The target is the bacterial small ribosomal subunit protein uS17, which binds ribosomal RNA; the chain used here may be only one domain of it. The binder is a nanobody, a single antibody domain that contacts its target mostly through three loops, the CDRs. Residues are numbered sequentially along each chain shown, not by an antibody scheme.

Target sequence: MSTSDTTPKEGKKRQLSGSVVRKSGAKTVCVEIVRAVSHPLYGKRMNRTARYLAHDESDAIAVGDTVLIEESRPLSKKKRWIVIKAI

The site combines a loop, D56 to A62, with strand residues Q15, D65, E70 and V83 to K85, and the A86 and I87 that follow. It is chemically mixed: acids at D56, E57, D65 and E70, a positive charge at K85, and nonpolar side chains at I61, V83, I84, A86 and I87.

Starting binder sequence: QVQLQESGGGLVQAGGSLRLSCAASGRTVSDLNVGWFRQAPGKEREFVAAIFWRDGSTYDADSVKGRFAISRDNAKNTVYLQMNSLKPEDTAVYYCAAKIRGYLSRRDRAYSYWGQGTQVTVSS

Predicted structure:
């Protein structure tokens, strides 16, 4: 936690958008993030994927939903993300 | 804990406008995710629009995008749905729903508190 005088500008928490690929226990979803990148030599678009465990406080998210997750303090041993939008 | 009261519904001709209000009590609207849902006779309840408690960002269903706008007034503790260019297909009971904080969702099961609904009827 940081404190400042009149205009507190904390470092913004990272936000990632992706799809829920499975439910991973109570109030936890596994979210797959896909980024398109250009191949350094050939210029072709390539996809990179990563999966993150994210907290779903309402336990109302379904597999296939698009979600926005945000970095958080550790909520459990492996869970560093929380769902903030499921639109 | 949270009570919601919708108002502003009624009969309007196609192409017209209405503004619905959702007055909240028990909690400040700046702590609430608020969504509007609607249900026409014989149809499933559908998401219309929602506003995120944390930053006031808004999301609209594709069927109303460009025509409806959700907003809030923290001083009046009220959320609004401005409905423009109304069509007969917009005829439904409109419900205001809320969740204390948490994530913003288009799913009705994510909301814990519900108003009783207000009828909107769009005549051709």
């Amino acid at each position: 936690m940081s404190t400042s005088d009149t205009t507190p500008k904390e470092g913004k928490k990272r936000q990632l958008s992706g799809s829920v690929v499975r439910k991973s226990g109570a109030k936890t979803v596994c979210v797959e993030i896909v980024r398109a990148v250009s191949h350094p030599l050939y210029g072709k678009r390539m996809n990179r994927t990563a999966r993150y465990l994210a907290h779903d406080e309402s336990d109302a998210i379904a597999v296939g939903d698009t979600v926005l997750i945000e970095e958080s303090r550790p909520l459990s041993k492996k869970k560093r993300w929380i769902v903030i939008k499921a639109i | 804990q949270v009570q919601l009261q919708e108002s502003g519904g009624g009969l309007v001709q196609a192409g017209g406008s209405l503004r619905l209000s959702c007055a909240a009590s028990g909690r400040t609207v700046s702590d609430l995710n608020v969504g509007w849902f609607r249900q026409a006779p014989g149809k499933e309840r559908e998401f219309v629009a929602a506003i995120f408690w944390r930053d006031g960002s808004t999301y609209d269903a594709d069927s109303v995008k460009g025509r409806f706008a959700i907003s809030r007034d923290n001083a009046k503790n009220t959320v609004y749905l401005q409905m423009n260019s109304l069509k007969p297909e917009d005829t439904a009971v409109y419900y205001c729903a809320a969740k204390i904080r948490g994530y913003l969702s288009r799913r009705d099961r994510a909301y814990s508190y519900w108003g009783q609904g207000t009828q909107v009827t769009v005549s051709s």

In the starting model, CDR2 and CDR3 did the work. In CDR2, F52 packed against K85, R54 formed a salt bridge with E70, and S57 and Y59 hydrogen-bonded to K85. In CDR3, Y103 sat among D56, S58, I61, V83, I84 and A86, L104 paired backbone to backbone with I84 and A86, and R107 formed a salt bridge with D65. Both the structures and the outcomes below are computed, not measured, and may not reflect real binding. Each step was compared with the running best, the design that had fared best up to that point.

The first step was S105G, in CDR3. In the presence of S105G, binding to the target was predicted to be enhanced. Position 105 made only slight contact with A86 and I87 before and after, so the mutation itself explains little. Nearby, Y103 gained packing on K85 but lost its hydrogen bond and packing at D56. The contacts do not account for the gain. G105 was carried forward.

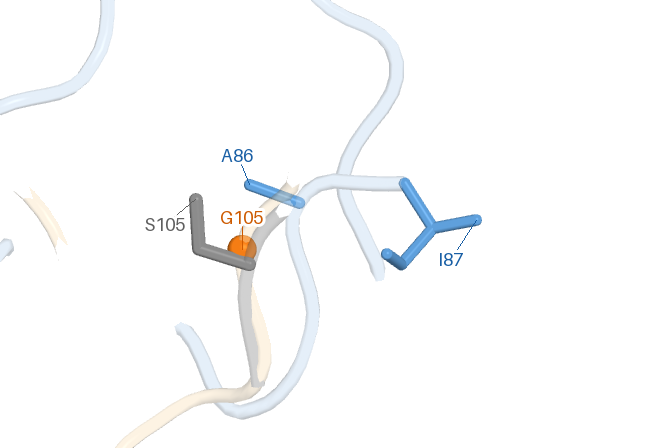
S105G in close-up, with the old side chain gray, the new one orange, and target residues A86 and I87 blue. Throughout, dashed lines are the polar contacts of just the one model drawn; the text follows the consensus of the predictions, so the two can differ.

Next came A110V, near the end of CDR3. Logged prediction for A110V: binder likely tighter than the running best. A110 had brushed only A60, while V110 lightly touched both S58 and A60, perhaps because V is larger. Y103 recovered its hydrogen bond to D56 and packed on D56 and E57, though it gave up a hydrogen bond to S58 and its packing on K85. V110 joined the running best.

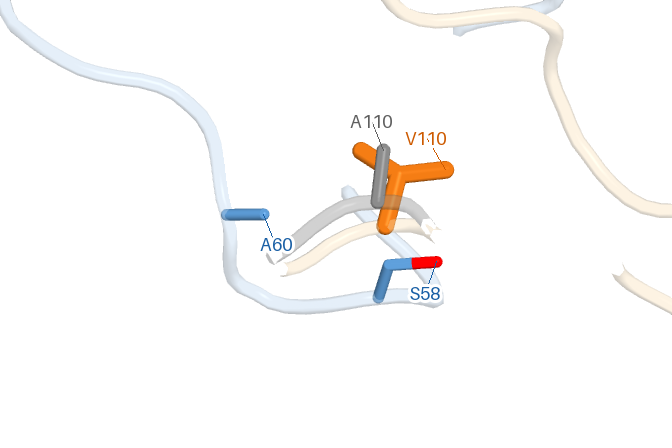
A110V in close-up, with target residues S58 and A60.

Step three was Y59D, in CDR2. The Y59D variant was predicted to show much weaker binding than the running best. Y59 had hydrogen-bonded to K85 and packed on K85 and I87; D59 kept only a faint touch on I87. Although an acid might be expected to attract K85, D is smaller than Y and has no aromatic ring, which probably cost it that packing. Y103 also lost contacts with D56, E57 and A60. Y59 was retained.

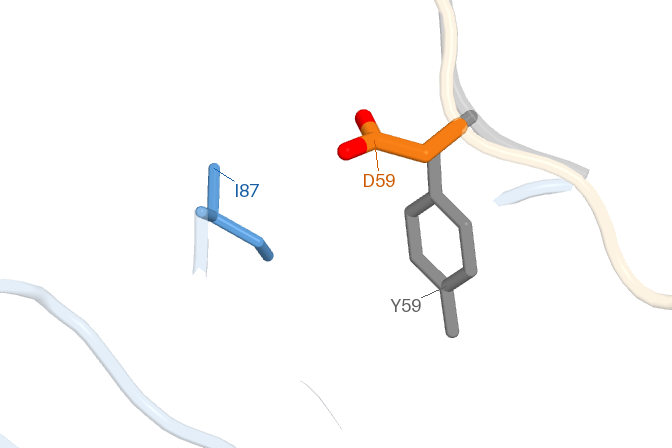
Y59D in close-up, with the old binder laid onto the new pose and target residue I87 shown.

The fourth step paired R54K + Y59W, both in CDR2. With the two together, binding to the target was predicted to be greatly diminished. R54 had held a salt bridge with E70, and Y59 had contacted K85 and I87. The model gave no trustworthy placement for the variant, so its new contacts cannot be read. K54 keeps the positive charge and W59 keeps an aromatic ring, so a match in general character was evidently not enough for the pair. Which mutation did the harm was unclear here, and neither was kept.

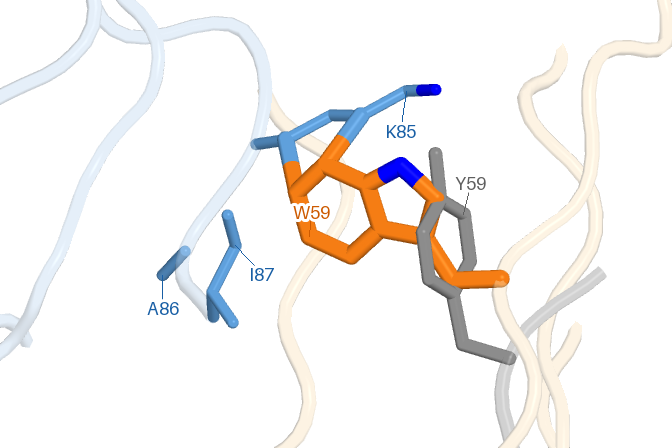
Y59W in close-up, with target residues K85, A86 and I87.

Step five was R106H + D108E, both in CDR3. Logged prediction for R106H + D108E: binder likely tighter than the running best. R106 had paired with A86 backbone to backbone and packed on I87; H106 instead used its side chain to hydrogen-bond to the backbone of A86. Position 108 had no steady target contact either way. L104 gained packing on K85, while Y59 lost its packing and hydrogen bond there. This mixed exchange does not clearly explain the improvement, nor does it divide the credit. H106 and E108 were both carried forward.

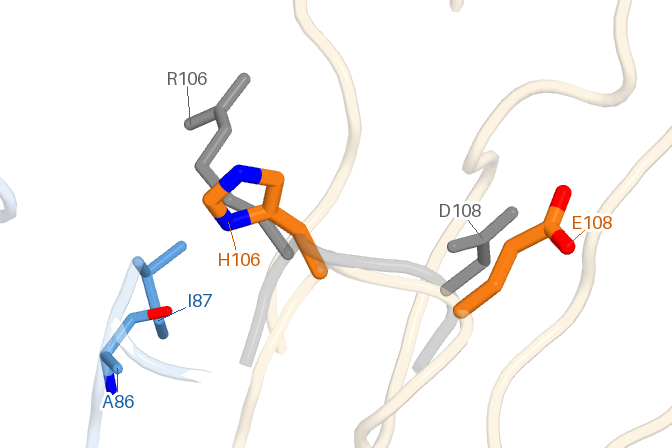
R106H + D108E in close-up, with target residues A86 and I87.

The sixth step tried Y59W alone. The Y59W variant was expected to show far weaker predicted binding than the running best. Y59 was now packing only on I87, and with W59 the model again found no dependable pose. This isolates the mutation: W59 was predicted to be harmful without any change at R54. W is aromatic but bulkier than Y and lacks its hydroxyl, so size or lost polarity may be to blame. Y59 stayed.

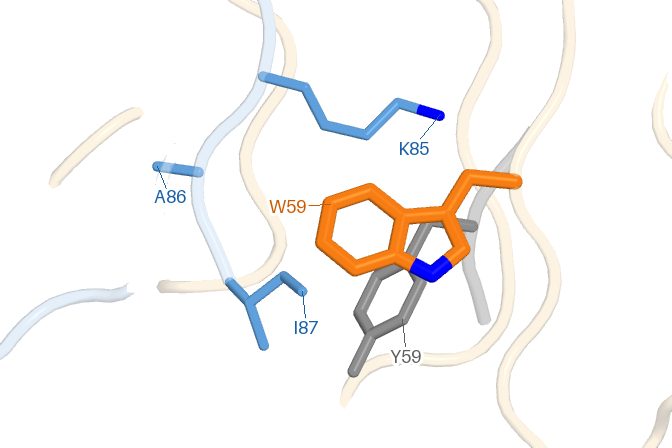
Y59W alone in close-up, with target residues K85, A86 and I87.

Step seven was I100V, at the start of CDR3. In the presence of I100V, binding to the target appeared unaffected, according to the prediction. Neither I100 nor V100 had a steady contact with the target, and the two side chains are both nonpolar and similar in size, which fits the flat result. With nothing gained, I100 was kept.

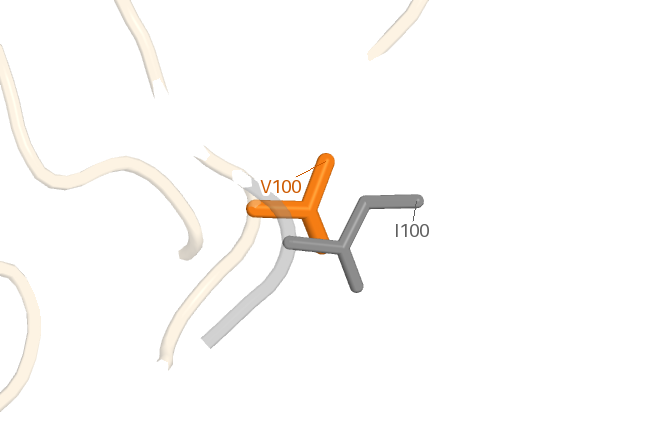
I100V in close-up; no target residue is close enough to be drawn.

The eighth step combined F52Y in CDR2 with R109S + V110A in CDR3. Logged prediction for F52Y + R109S + V110A: binder likely much looser than the running best. F52 had packed on K85, R109 had lightly touched S58 and A60, and V110 had packed on S58. The variant's pose was too uncertain to show what replaced them. S109 and A110 are both smaller than the residues they replaced, so lost contact with the loop is one possible reason, but the three effects cannot be separated. None was adopted.

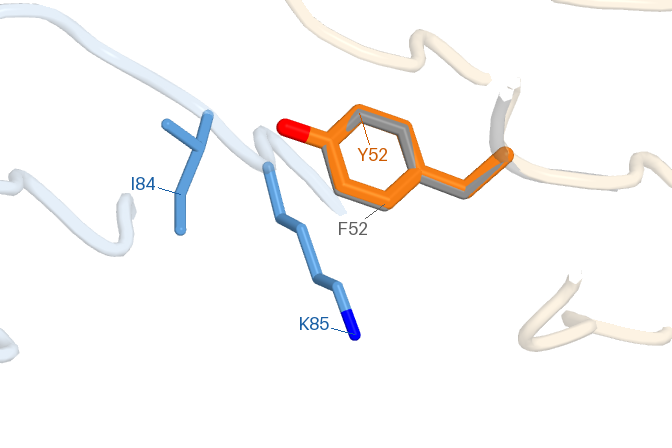
F52Y in close-up, with the variant laid onto the earlier design's pose and target residues I84 and K85 shown.

Step nine was Y103R, at the heart of CDR3. The Y103R variant was predicted to show far weaker binding than the running best. Y103 had hydrogen-bonded to D56 and to the backbone of A60, and had packed on residues from D56 to I61 and from V83 to A86. No reliable complex emerged with R103. A positive charge might suit D56, but it is probably a poor replacement for an aromatic ring beside I61, V83 and I84. Y103 remained.

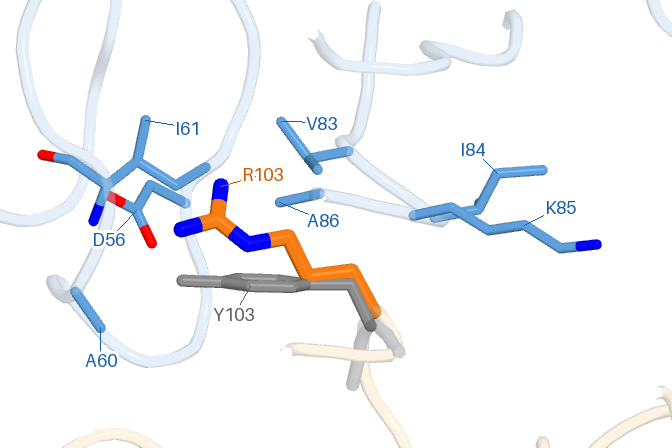
Y103R in close-up, with the variant laid onto the earlier design's pose and target residues D56, A60, I61, V83, I84, K85 and A86 shown.

The tenth step was G102P, immediately before Y103. In the presence of G102P, binding to the target was predicted to be greatly diminished. G102 had made only marginal contact with E57, so little direct interaction was at stake. P restricts the backbone where G leaves it flexible, and this may have disturbed how CDR3 presented its neighbors; the model could not place the variant with confidence. G102 was kept.

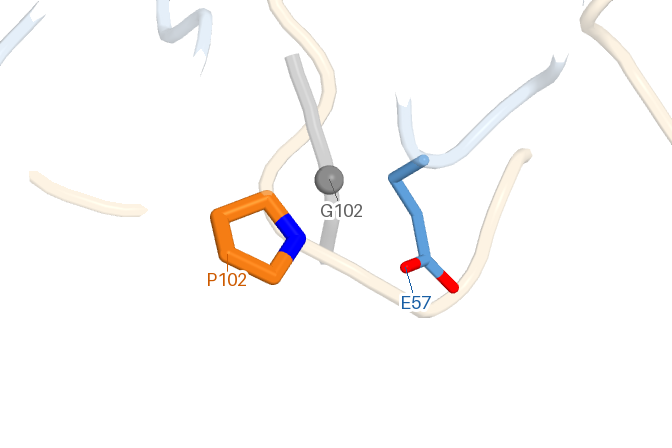
G102P in close-up, with the variant laid onto the earlier design's pose and target residue E57 shown.

Step eleven joined R54Y in CDR2 to R109S + V110L in CDR3. Logged prediction for R54Y + R109S + V110L: binder likely much looser than the running best. Before the change, R54 paired with E70, R109 skimmed S58 and A60, and V110 packed on S58. Y54 has no positive charge with which to keep the salt bridge, a plausible loss, but the other two mutations may have contributed. The resulting pose was unreliable, and all three were dropped.

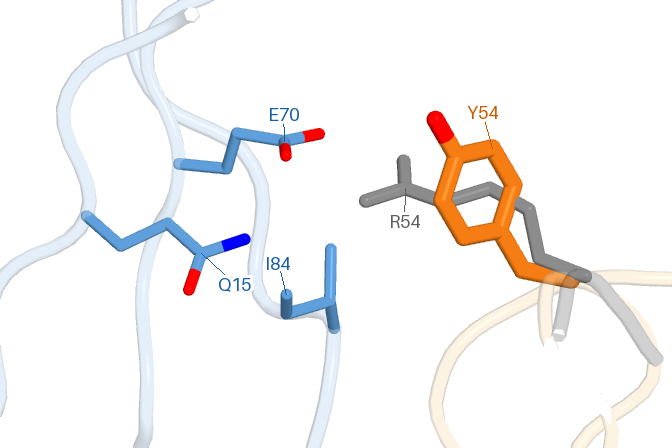
R54Y in close-up, with the variant laid onto the earlier design's pose and target residues Q15, E70 and I84 shown.

The twelfth step was R54I + Y59R, both in CDR2. The R54I + Y59R variant was expected to show far weaker predicted binding than the running best. R54 had its salt bridge with E70, and Y59 packed on I87. I54 is uncharged and cannot pair with E70, which may explain part of the drop; R59 was not tested alone, so its share is unknown. The model did not settle on a credible arrangement, and R54 and Y59 both stayed.

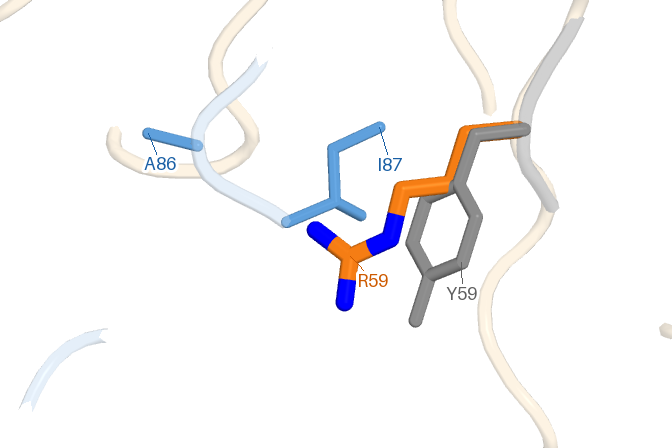
Y59R in close-up, with the variant laid onto the earlier design's pose and target residues A86 and I87 shown.

Step thirteen was S57P, in CDR2. In the presence of S57P, binding to the target was predicted to be greatly diminished. S57 had hydrogen-bonded to K85. P has no hydroxyl to offer in its place, which probably contributed, although the variant's own contacts could not be modelled with confidence. S57 was retained.

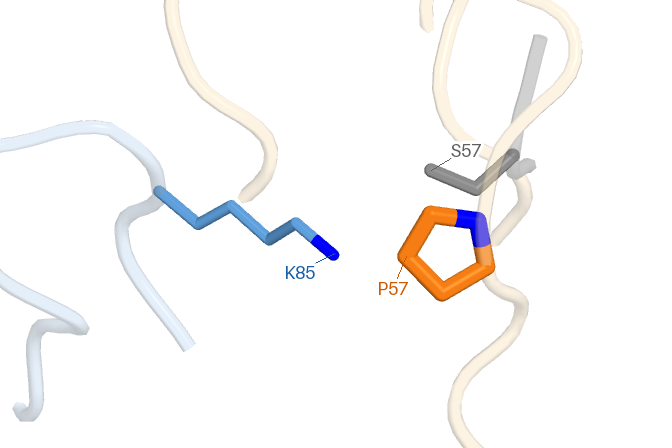
S57P in close-up, with target residue K85.

The fourteenth step changed three CDR3 residues, Y103Q + L104Y + R107A. Logged prediction for Y103Q + L104Y + R107A: binder likely much looser than the running best. These positions had supplied the broad Y103 contacts, the L104 backbone pairing with I84 and A86 along with packing on K85 and I87, and the R107 salt bridge with D65. A107 cannot carry that charge pairing, and Q103 has no ring, but the combination does not show which loss mattered most. No firm pose was obtained, and the running best was unchanged.

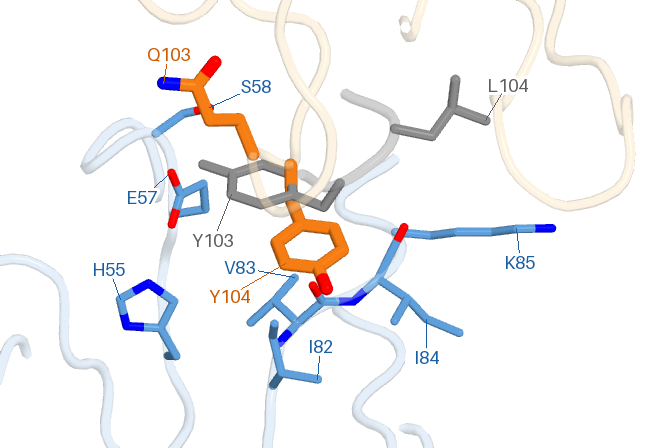
Y103Q + L104Y in close-up, with the variant laid onto the earlier design's pose and target residues H55, E57, S58, I82, V83, I84 and K85 shown.

Step fifteen was L104V + G105S + S112D, all in CDR3. The L104V + G105S + S112D variant was predicted to show stronger binding than the running best. V104 kept its packing on K85 and its backbone pairing with A86, but lost the pairing with I84 and the packing on I87. S105 packed on A86 and hydrogen-bonded to its backbone, where G105 had barely made contact; having a polar side chain probably helped there. D112 had no steady contact. F52 gained packing on I84, and Y59 regained both its interactions with K85. The credit cannot be divided, and all three mutations were carried forward.

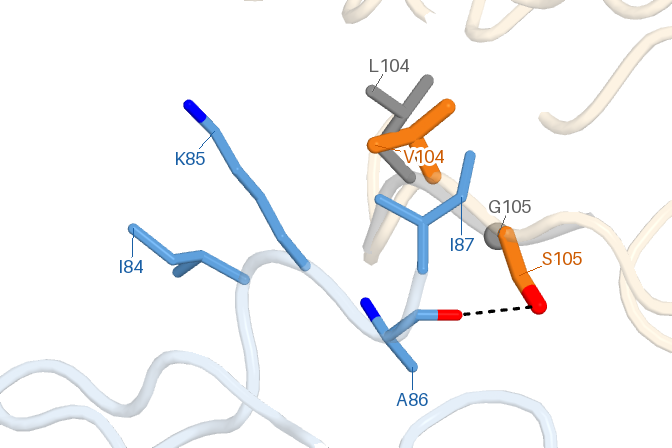
L104V + G105S in close-up, with target residues I84, K85, A86 and I87.

The sixteenth step was G102T + Y103W + V104Y, three neighbors in CDR3. With all three present, binding to the target was predicted to be greatly diminished. G102 had lightly touched E57 and I84, Y103 had held its wide set of contacts, and V104 had packed on K85 and paired with A86. Every replacement is larger than the original, so crowding is a reasonable suspicion, though no single mutation can be blamed. The predicted pose was not dependable, and none was kept.

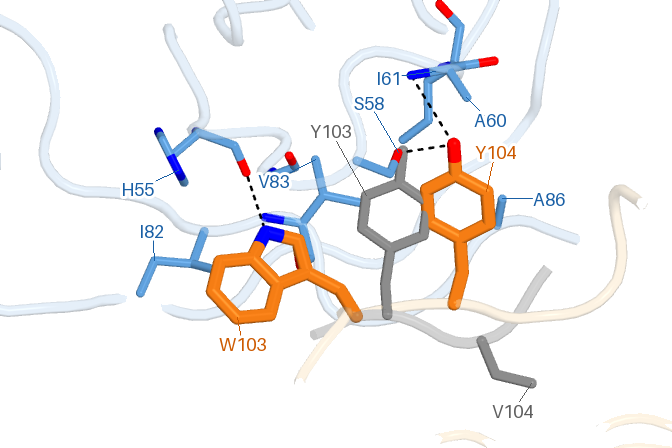
Y103W + V104Y in close-up, with target residues H55, E57, S58, A60, I61, I82, V83 and A86.

Step seventeen was Y59H in CDR2 with Y103F + H106R in CDR3. Logged prediction for Y59H + Y103F + H106R: binder likely much looser than the running best. H59 reproduced the contacts of Y59 with K85 and I87, and R106 paired with A86 backbone to backbone. F103 still packed on D56, S58, I61, V83, I84 and A86, but lost the hydrogen bonds to D56 and the A60 backbone, as expected without a hydroxyl. F52 also lost I84, and V110 lost S58. The missing hydroxyl is a likely contributor, not a proven sole cause. The running best stood.

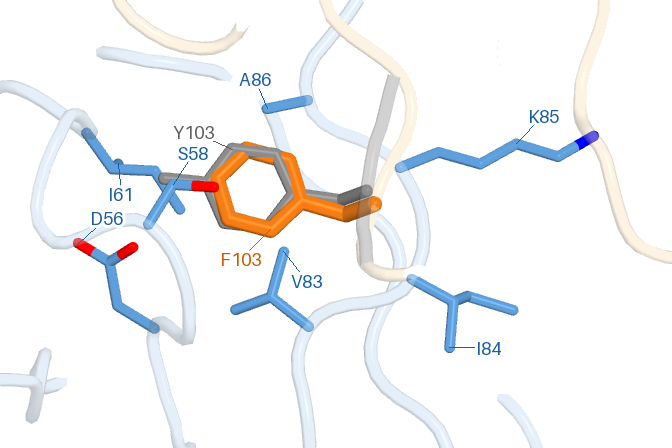
Y103F in close-up, with target residues D56, S58, I61, V83, I84, K85 and A86.

The overall best was therefore the design from step fifteen, predicted to bind far better than the starting binder. It carried L104V, R106H, D108E, A110V and S112D, with position 105 back to its original S.

Final binder sequence: QVQLQESGGGLVQAGGSLRLSCAASGRTVSDLNVGWFRQAPGKEREFVAAIFWRDGSTYDADSVKGRFAISRDNAKNTVYLQMNSLKPEDTAVYYCAAKIRGYVSHRERVYDYWGQGTQVTVSS

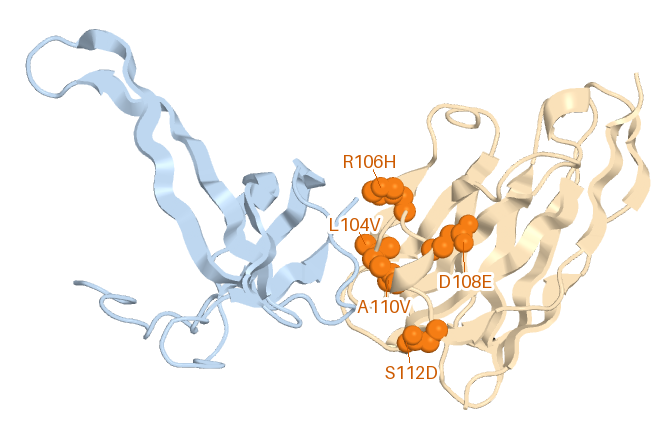
The whole final complex, with the target pale blue, the binder pale orange, and side chains that differ from the start as orange spheres.

For this target, the predictions favor Y at binder position 103, where a ring can pack among I61, V83, I84 and A86 while a hydroxyl serves D56 and the backbone of A60. R failed there alone; Q, W and F fared badly only in combinations. Y59 is the matching anchor beside K85 and I87: D and W each did large predicted harm alone, while R and H were tested only with other changes. S57 is best left as a small polar residue near K85, and G102 should not become P.

Positive charge at R54 and R107 suits E70 and D65, but every test of these positions was combined with others, so their individual weight is uncertain, and K54 did not rescue its pair. At position 110, V improved on A; L was tried only in a losing group. Position 104 accepted L or V, while Y appeared only in poor combinations. Position 105 tolerated both G and S, its value seeming to depend on its surroundings. H106 came in with a gain shared with E108, and I100 can become V at no predicted cost.

Overall, the predictions favor a Y-centered CDR3 against the D56 to I61 loop and the V83 to A86 stretch, supported by a polar and aromatic CDR2 around K85. They advise against trading away those two Y residues, stiffening the backbone beside Y103, or giving up the positive charges that face E70 and D65 without testing each change alone.